Engineer: The target is a STAS domain-containing protein from the TACK group, and the binder is an antibody Fv.

Target sequence: MSERRKVLIDVFPTGICGCGQRQSENIELFNLMREVKRDFEGKVELNIMDYGTHIDEALLRLNQILEASGKGRLIELGLGAQLFRSLIPLIAINGKIAFTTSVPSKEALYAKIREALMT

Starting design: VH: QVQLVQSGGGVVQPRRSLRLSCAASGFNFRVFAMHWVRQAPGKGLEWVAVIRALGKKKYYADSVKGRFTVSRDNSKNTLYLQMNSLRAEDTSVYYCARLKPFSMSPSVPGGYLDTWGQGTLVTVSS VL: QPVLTQPPSASGSPGQRVTISCSGSSSNIGSGEVNWYQQLPGTAPKLLIYSNDDRPSGVPDRFSGSKSGTSASLAISGLQSEDEAVYYCAALDSSLNYGTVFGGGTKLTVL

The predicted pose of the binder on its target:
């Protein structure tokens, strides 16, 4: 039985196109993701988006998450590019938006992960 | 379950063509980049091609560039490799594989081939 | 096409620890993450280690990976007869438009 379904965590970092002040935010985000991976070993699956070589895949996944969260699609790319930049960093749990725009606290993130593990 | 099932191999004379197929099931095929990797008898693994999820961006190893074309039909969850102008050195087992993007480094692209097809033998004999 | 450098062979007795080295460049290992694949005779390769040191489900913890600079290492502790296989290191390579570069493979013999 593969009963113990892992909690899926999709992570959309800020480091797009190498722009701006994202370095400190991404360091904070990736350190938090290392802690999640360590503290929830075997219980979570991390999908960390890489815009350098995987931008198409990242945008397709983001659209799925937006639809599942009742936010519509990022179809209108002119507006979608602005919307995308305003949403990251974004963390989704089991395909639904959990945090946007800033790196969450460890306490807030862990509470949402633990909640997902109980259902 | 995630599965890649390959078909289309065989024995072919030099300068002829073959098309390989790789049918995907158990996952959302359309959001993953896909790889072709080959292995000549008794030799190591050699990357052949990658195709991005939308099917527009495609890249090839120099050894096959201009002769091989990777494509995908997202409505049929199927990846293809069209191999033209075949040479004896193209004799290999050809694998399709799913690229799962992942990196713990924010400035560097990452990814790994998490699911492989069973392999399809192509023999080019003169 | 760039390749990663591995020793062509390695060996050890049951219960011993074996390491397999992998050397690359700034366009692959030096700027990215290293993966390892195990290939048993007559089978497709299987993911063994990803993201330098992570194990997928079903891979025992006696397999471990590490990376330093442009080099990487796979360690196998508590060597068992079923570990006899060919092991490949791999990374995405910028000169290949982030296609995969593989090492030449290391054939591990369990004595």
């Amino acid at each position: 039985m593969s009963e113990r379904r892992k909690v899926l965590i999709d992570v959309f970092p800020t480091g797009i196109c190498g722009c701006g002040q994202r370095q400190s935010e991404n360091i904070e985000l990736f350190n938090l993701m290392r802690e999640v991976k360590r503290d929830f070993e075997g219980k979570v699956e991390l999908n960390i988006m890489d815009y350098g070589t995987h931008i198409d895949e990242a945008l397709l996944r983001l659209n799925q998450i937006l639809e599942a969260s009742g936010k519509g699609r990022l179809i209108e790319l002119g507006l979608g590019a602005q919307l995308f930049r305003s949403l990251i960093p974004l963390i989704a749990i089991n395909g639904k938006i959990a945090f946007t725009t800033s790196v969450p606290s460890k306490e807030a993130l862990y509470a949402k992960i633990r909640e997902a593990l109980m259902t | 379950q995630v599965q890649l099932v390959q078909s289309g191999g065989g024995v072919v004379q030099p300068r002829r063509s073959l098309r390989l197929s790789c049918a995907a099931s158990g996952f959302n095929f359309r959001v993953f980049a896909m790889h072709w990797v080959r292995q000549a008898p008794g030799k190591g693994l050699e990357w052949v091609a990658v195709i991005r999820a939308l099917g527009k961006k495609k890249y090839y190893a120099d050894s096959v560039k201009g002769r091989f074309t990777v494509s995908r039909d997202n409505s049929k969850n199927t990846l293809y490799l069209q191999m033209n102008s075949l040479r004896a050195e193209d004799t290999s087992v050809y694998y399709c594989a799913r690229l799962k993007p992942f990196s713990m480094s924010p400035s560097v692209p990452g990814g790994y081939l998490d699911t492989w097809g069973q392999g399809t033998l192509v023999t080019v004999s003169s | 096409q760039p390749v990663l450098t591995q020793p062509p062979s390695a060996s050890g007795s049951p219960g011993q620890r074996v390491t397999i080295s992998c050397s690359g460049s700034s366009s692959n290992i030096g700027s990215g993450e290293v993966n390892w694949y195990q290939q048993l005779p007559g089978t497709a390769p299987k993911l063994l280690i990803y993201s330098n040191d992570d194990r997928p489900s079903g891979v025992p913890d006696r397999f471990s990976g590490s990376k330093s600079g442009t080099s990487a290492s796979l360690a196998i502790s508590g060597l068992q007869s079923e570990d006899e296989a060919v092991y490949y290191c791999a990374a995405l390579d910028s000169s290949l438009n982030y296609g995969t570069v593989f090492g030449g493979g290391t054939k591990l013999t369990v004595l």

How does the antibody sit?

Analyst: Every structure and outcome here is computed, and none has experimental support. Numbering runs sequentially along each chain; antibody residues are marked heavy or light, and the rest are the target's. Heavy CDR-H3 reaches across the target's Glu45 to Ile48 strand, the helix carrying Phe30 and Arg34, and loop residue His54. CDR-H1 and CDR-H2 meet the helix holding Asp56, Glu57, Leu60 and Gln64. The light chain touches Lys6, Lys37 and Thr53.

Engineer: Does heavy Met104 to Ile, in CDR-H3, cost us anything in binding?

Analyst: Yes, the predicted loss is large. Methionine rests against target Met33, Arg34 and Ile48, with a backbone hydrogen bond to Arg34. The variant has no reliable pose, but a stiff, branched isoleucine may fit poorly where a flexible chain lay.

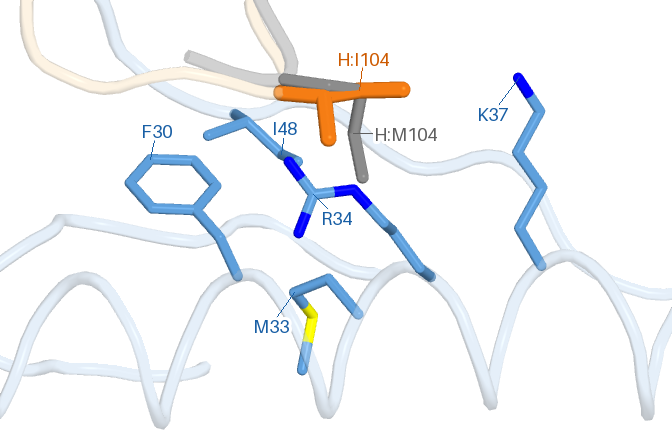
Heavy Met104 to Ile near target Met33, Arg34 and Ile48, with the old side chain gray, the new one orange and target residues blue. The close-ups each come from a single predicted structure, whose polar contacts are dashed; a bond that most other predictions lack is treated as absent in the text.

Engineer: How do heavy Arg52 to Asn, light Asp54 to Asn and light Ser57 to Asn look together?

Analyst: Poor; predicted binding deteriorates sharply, and the placement becomes uncertain. Heavy Arg52 in CDR-H2 skims target Thr53, His54, Asp56 and Glu57. In CDR-L2, light Asp54 forms a salt bridge with Lys37, and light Ser57 hydrogen-bonds to Lys6. Removing complementary charges could hurt, but no single swap can be blamed.

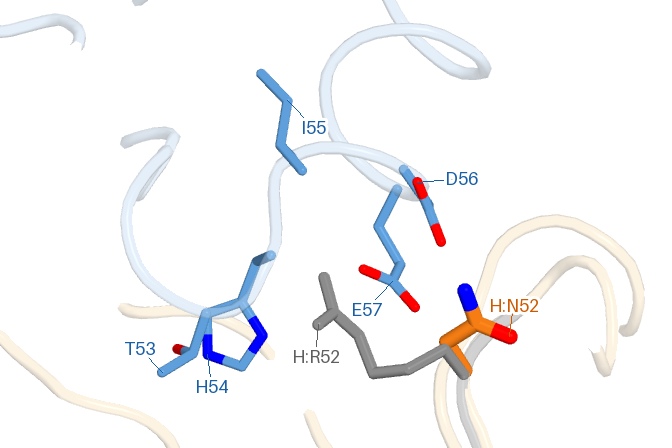
Heavy Arg52 to Asn, laid onto the earlier pose, beside target Thr53 through Glu57.

Engineer: Will the target be bound less tightly after heavy Lys100 to Tyr?

Analyst: Yes, less tightly, by prediction. This CDR-H3 lysine makes a salt bridge with target Glu45 and a hydrogen bond to Asn47. Tyrosine yields no dependable pose, perhaps because it lacks the positive charge. The starting design stays.

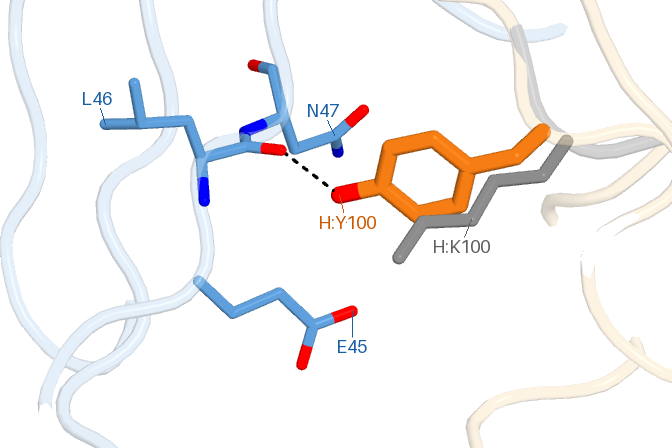
Heavy Lys100 to Tyr beside target Glu45, Leu46 and Asn47.

Engineer: What does heavy Arg30 to Glu do to binding?

Analyst: It greatly strengthens predicted binding. In CDR-H1, arginine only grazes target Leu60, whereas glutamate hydrogen-bonds to Gln64, whose amide is a suitable donor. Elsewhere, heavy Arg52 settles against Glu57 and heavy Arg98 pairs with Glu45, though heavy Leu99 leaves His54. The benefit may be spread across the interface. This becomes the best design so far.

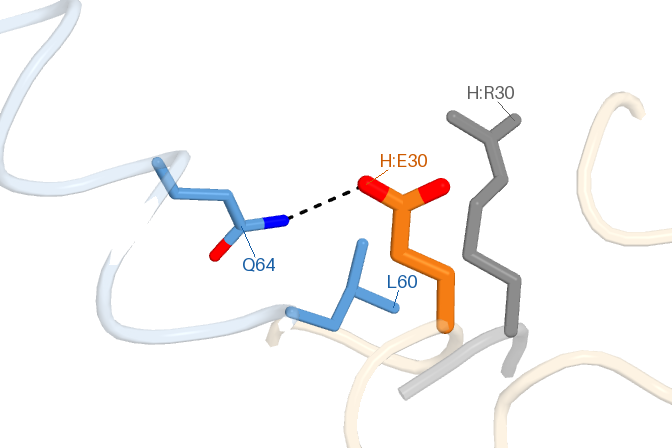
Heavy Arg30 to Glu near target Leu60 and Gln64.

Engineer: How does heavy Val108 to Glu fare against that design?

Analyst: It fares better in the prediction and is carried forward. Either side chain at this CDR-H3 position merely brushes target Asp50, so direct contact doesn't explain it. The loop may settle differently: heavy Pro101 gains contact with Met49 and a backbone hydrogen bond with Asp50, and heavy Phe102 reaches Asn47, while the heavy Arg98 salt bridge goes.

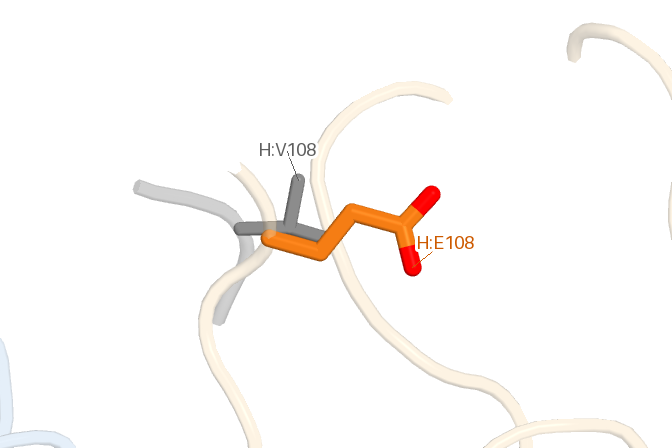
Heavy Val108 to Glu, with no target residue close enough to be drawn.

Engineer: Is heavy Leu54 to Tyr favourable or unfavourable?

Analyst: Strongly unfavourable, as modelled. This CDR-H2 leucine nestles against target Asp56, Leu60 and Leu77; tyrosine keeps only a glancing touch on Leu60. Heavy Pro101 also loses Met49 and Asp50. The ring may suit this helix surface less well than leucine's compact shape.

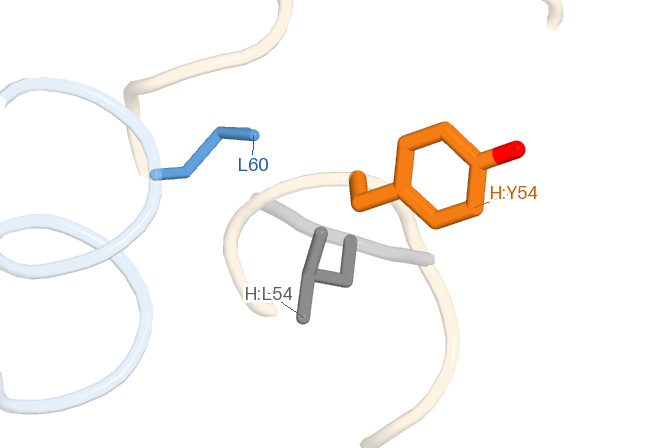
Heavy Leu54 to Tyr near target Leu60, with the old binder laid onto the new pose.

Engineer: Does heavy Ser105 to Phe cost us any binding?

Analyst: Yes, a great deal of predicted binding is lost. The CDR-H3 serine sits lightly by target Phe30 and Arg34, and phenylalanine only skims Phe30. Heavy Pro101 loses Met49 and Asp50, and heavy Phe102 loses Met49, suggesting that the swap disturbs the loop's seating.

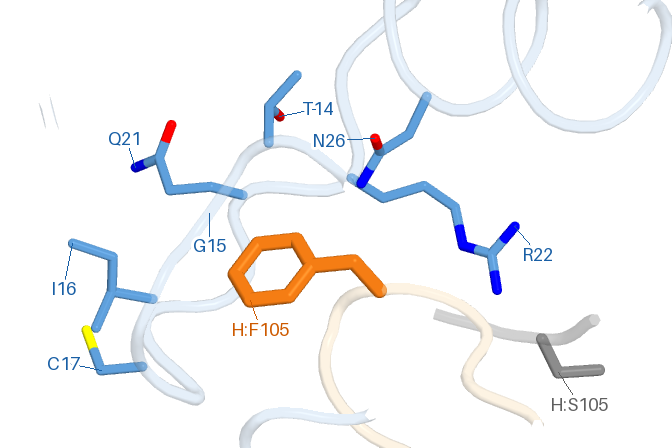
Heavy Ser105 to Phe, with the old binder laid onto the new pose, near target Thr14 through Cys17, Gln21, Arg22 and Asn26.

Engineer: How does heavy Phe32 to Val look for binding?

Analyst: Poor, with a steep predicted drop. Both residues make only marginal contact with target Glu57, which explains little. Heavy Pro101 slips off Met49 and heavy Met104 off Leu46, so the CDR-H1 ring might be supporting the neighbouring loop.

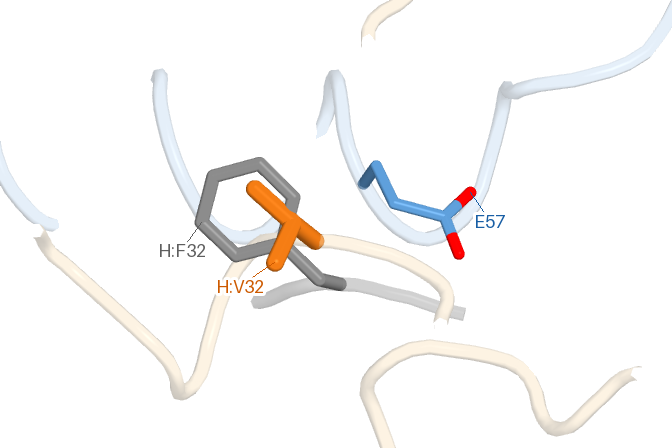
Heavy Phe32 to Val beside target Glu57.

Engineer: Will the target be bound less tightly after heavy Asn28 to Glu, heavy Ser103 to Thr and heavy Pro109 to Ala together?

Analyst: No, more tightly, the prediction says, and this is now the best design so far. In CDR-H1, heavy Glu28 preserves the hydrogen bond to target Gln64. In CDR-H3, heavy Thr103 keeps the backbone bond with Ile48 and adds contact with Phe30 and Asp50, plausibly through its extra methyl. Heavy Ala109, like the proline, just brushes Asp50 and Thr53. The credit belongs to the set, since no swap is isolated.

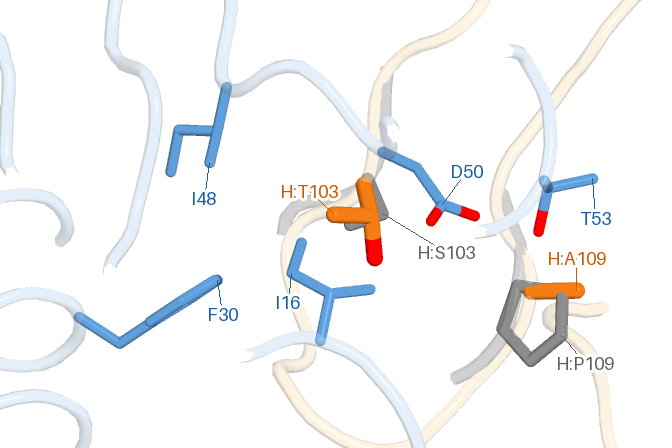
Heavy Ser103 to Thr and heavy Pro109 to Ala near target Phe30, Ile48, Asp50 and Thr53.

Engineer: What does heavy Ser105 to Pro do to binding?

Analyst: It weakens predicted binding severely. Serine's faint contact with target Phe30 and Arg34 shrinks to Arg34 alone, and heavy Pro101 again loses Met49 and Asp50. Proline restricts the backbone while phenylalanine adds bulk, so the loop may need something small, polar and pliable here.

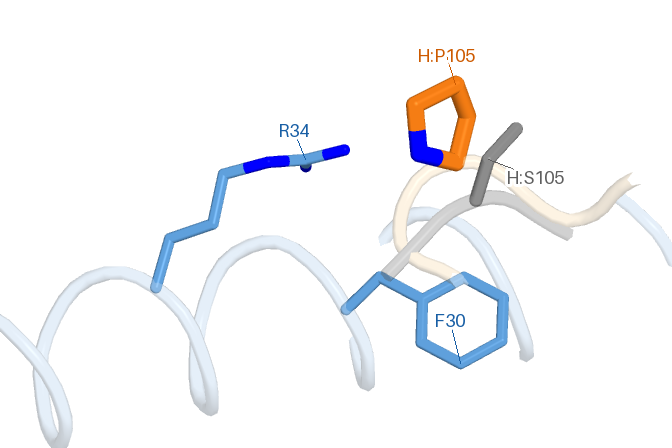
Heavy Ser105 to Pro near target Phe30 and Arg34.

Engineer: How does heavy Leu54 to Phe fare against the best design so far?

Analyst: It is predicted to fare far worse. Phenylalanine lies against target Asp56 and Leu60 just as leucine does, so the contacts don't account for this. It does suggest that tyrosine's hydroxyl was not the whole problem.

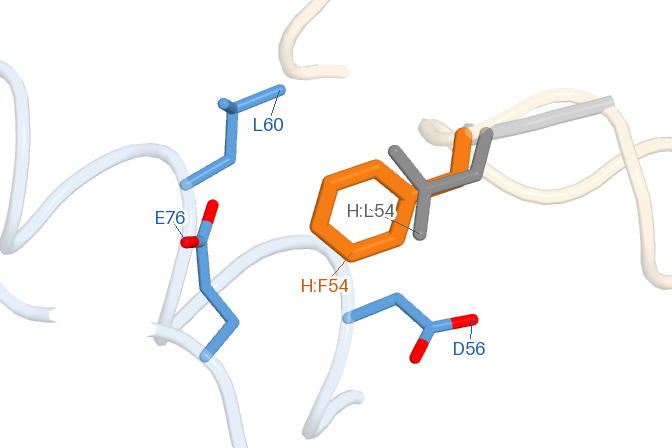
Heavy Leu54 to Phe near target Asp56, Leu60 and Glu76.

Engineer: Are heavy Leu99 to Gln, heavy Ser105 to Leu and light Tyr50 to Glu favourable or unfavourable together?

Analyst: Very unfavourable by prediction, with no trustworthy pose. Heavy Leu99 in CDR-H3 grazes target His54, heavy Ser105 skims Phe30 and Arg34, and light Tyr50, in the framework, hydrogen-bonds to Lys37. Replacing that serine has hurt before, but these swaps cannot be separated.

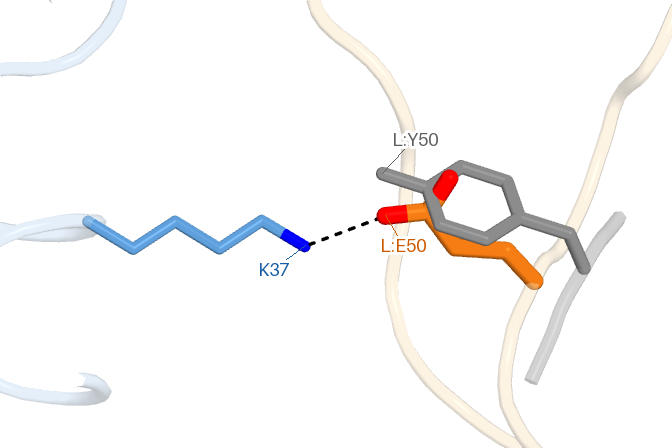
Light Tyr50 to Glu beside target Lys37.

Engineer: Does heavy Ser107 to Leu cost us anything?

Analyst: No cost; predicted binding holds about level. The CDR-H3 serine has no lasting target contact, and leucine only brushes Gly15, probably burying too little to matter. Light Asp54 gains a salt bridge with Lys37, without clear benefit. The swap is not kept.

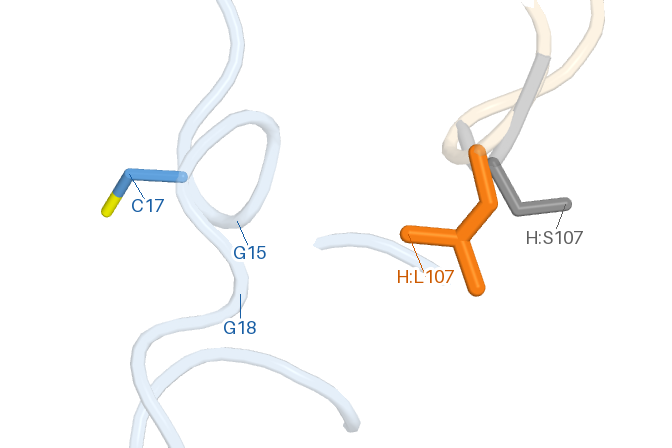
Heavy Ser107 to Leu near target Gly15, Cys17 and Gly18.

Engineer: How does heavy Leu54 to Trp look for binding?

Analyst: Poor; modelled binding falls a long way. Tryptophan keeps target Leu60 but gives up Asp56. Heavy Pro101 loses its bond with Asp50, and heavy Phe102 leaves Asn47 and Met49. As with the other aromatics, shape seems the likely difficulty.

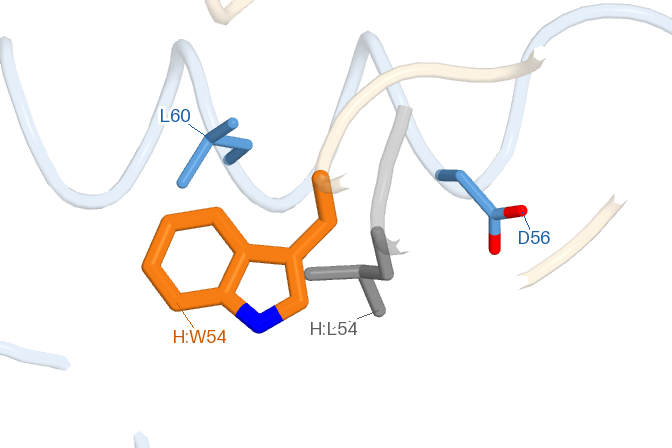
Heavy Leu54 to Trp near target Asp56 and Leu60.

Engineer: Which design comes out best overall?

Analyst: The one carrying heavy Asn28 to Glu, Arg30 to Glu, Ser103 to Thr, Val108 to Glu and Pro109 to Ala. It is predicted to bind far better than the start, with a confidently modelled interface.

Final design: VH: QVQLVQSGGGVVQPRRSLRLSCAASGFEFEVFAMHWVRQAPGKGLEWVAVIRALGKKKYYADSVKGRFTVSRDNSKNTLYLQMNSLRAEDTSVYYCARLKPFTMSPSEAGGYLDTWGQGTLVTVSS VL: QPVLTQPPSASGSPGQRVTISCSGSSSNIGSGEVNWYQQLPGTAPKLLIYSNDDRPSGVPDRFSGSKSGTSASLAISGLQSEDEAVYYCAALDSSLNYGTVFGGGTKLTVL

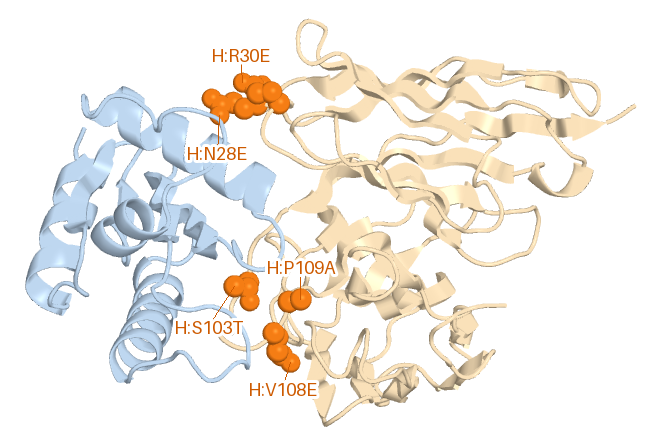
The final complex, with the target pale blue, the binder pale orange and side chains that differ from the start as orange spheres.

Engineer: What does this target want from a binder?

Analyst: The predictions favor a CDR-H3 seated along target Asn47 to Asp50, with heavy Pro101 and Thr103 making backbone bonds and heavy Phe102 and a flexible heavy Met104 supplying nonpolar contact. They favor positive charges facing the acids: heavy Lys100 at Glu45, heavy Arg52 at Glu57 and heavy Lys57 at Asp56. Target Leu60 suits compact aliphatic partners, heavy Val31 and Leu54, while Gln64 and Lys37 take hydrogen bonds from heavy Glu28 and light Tyr50. Glutamate is favored at heavy 30 and 108, though neither holds a firm contact in the final model. The predictions argue against aromatics at heavy 54, isoleucine at heavy 104, tyrosine at heavy 100, and replacing heavy Phe32 or Ser105, however little those residues touch the target.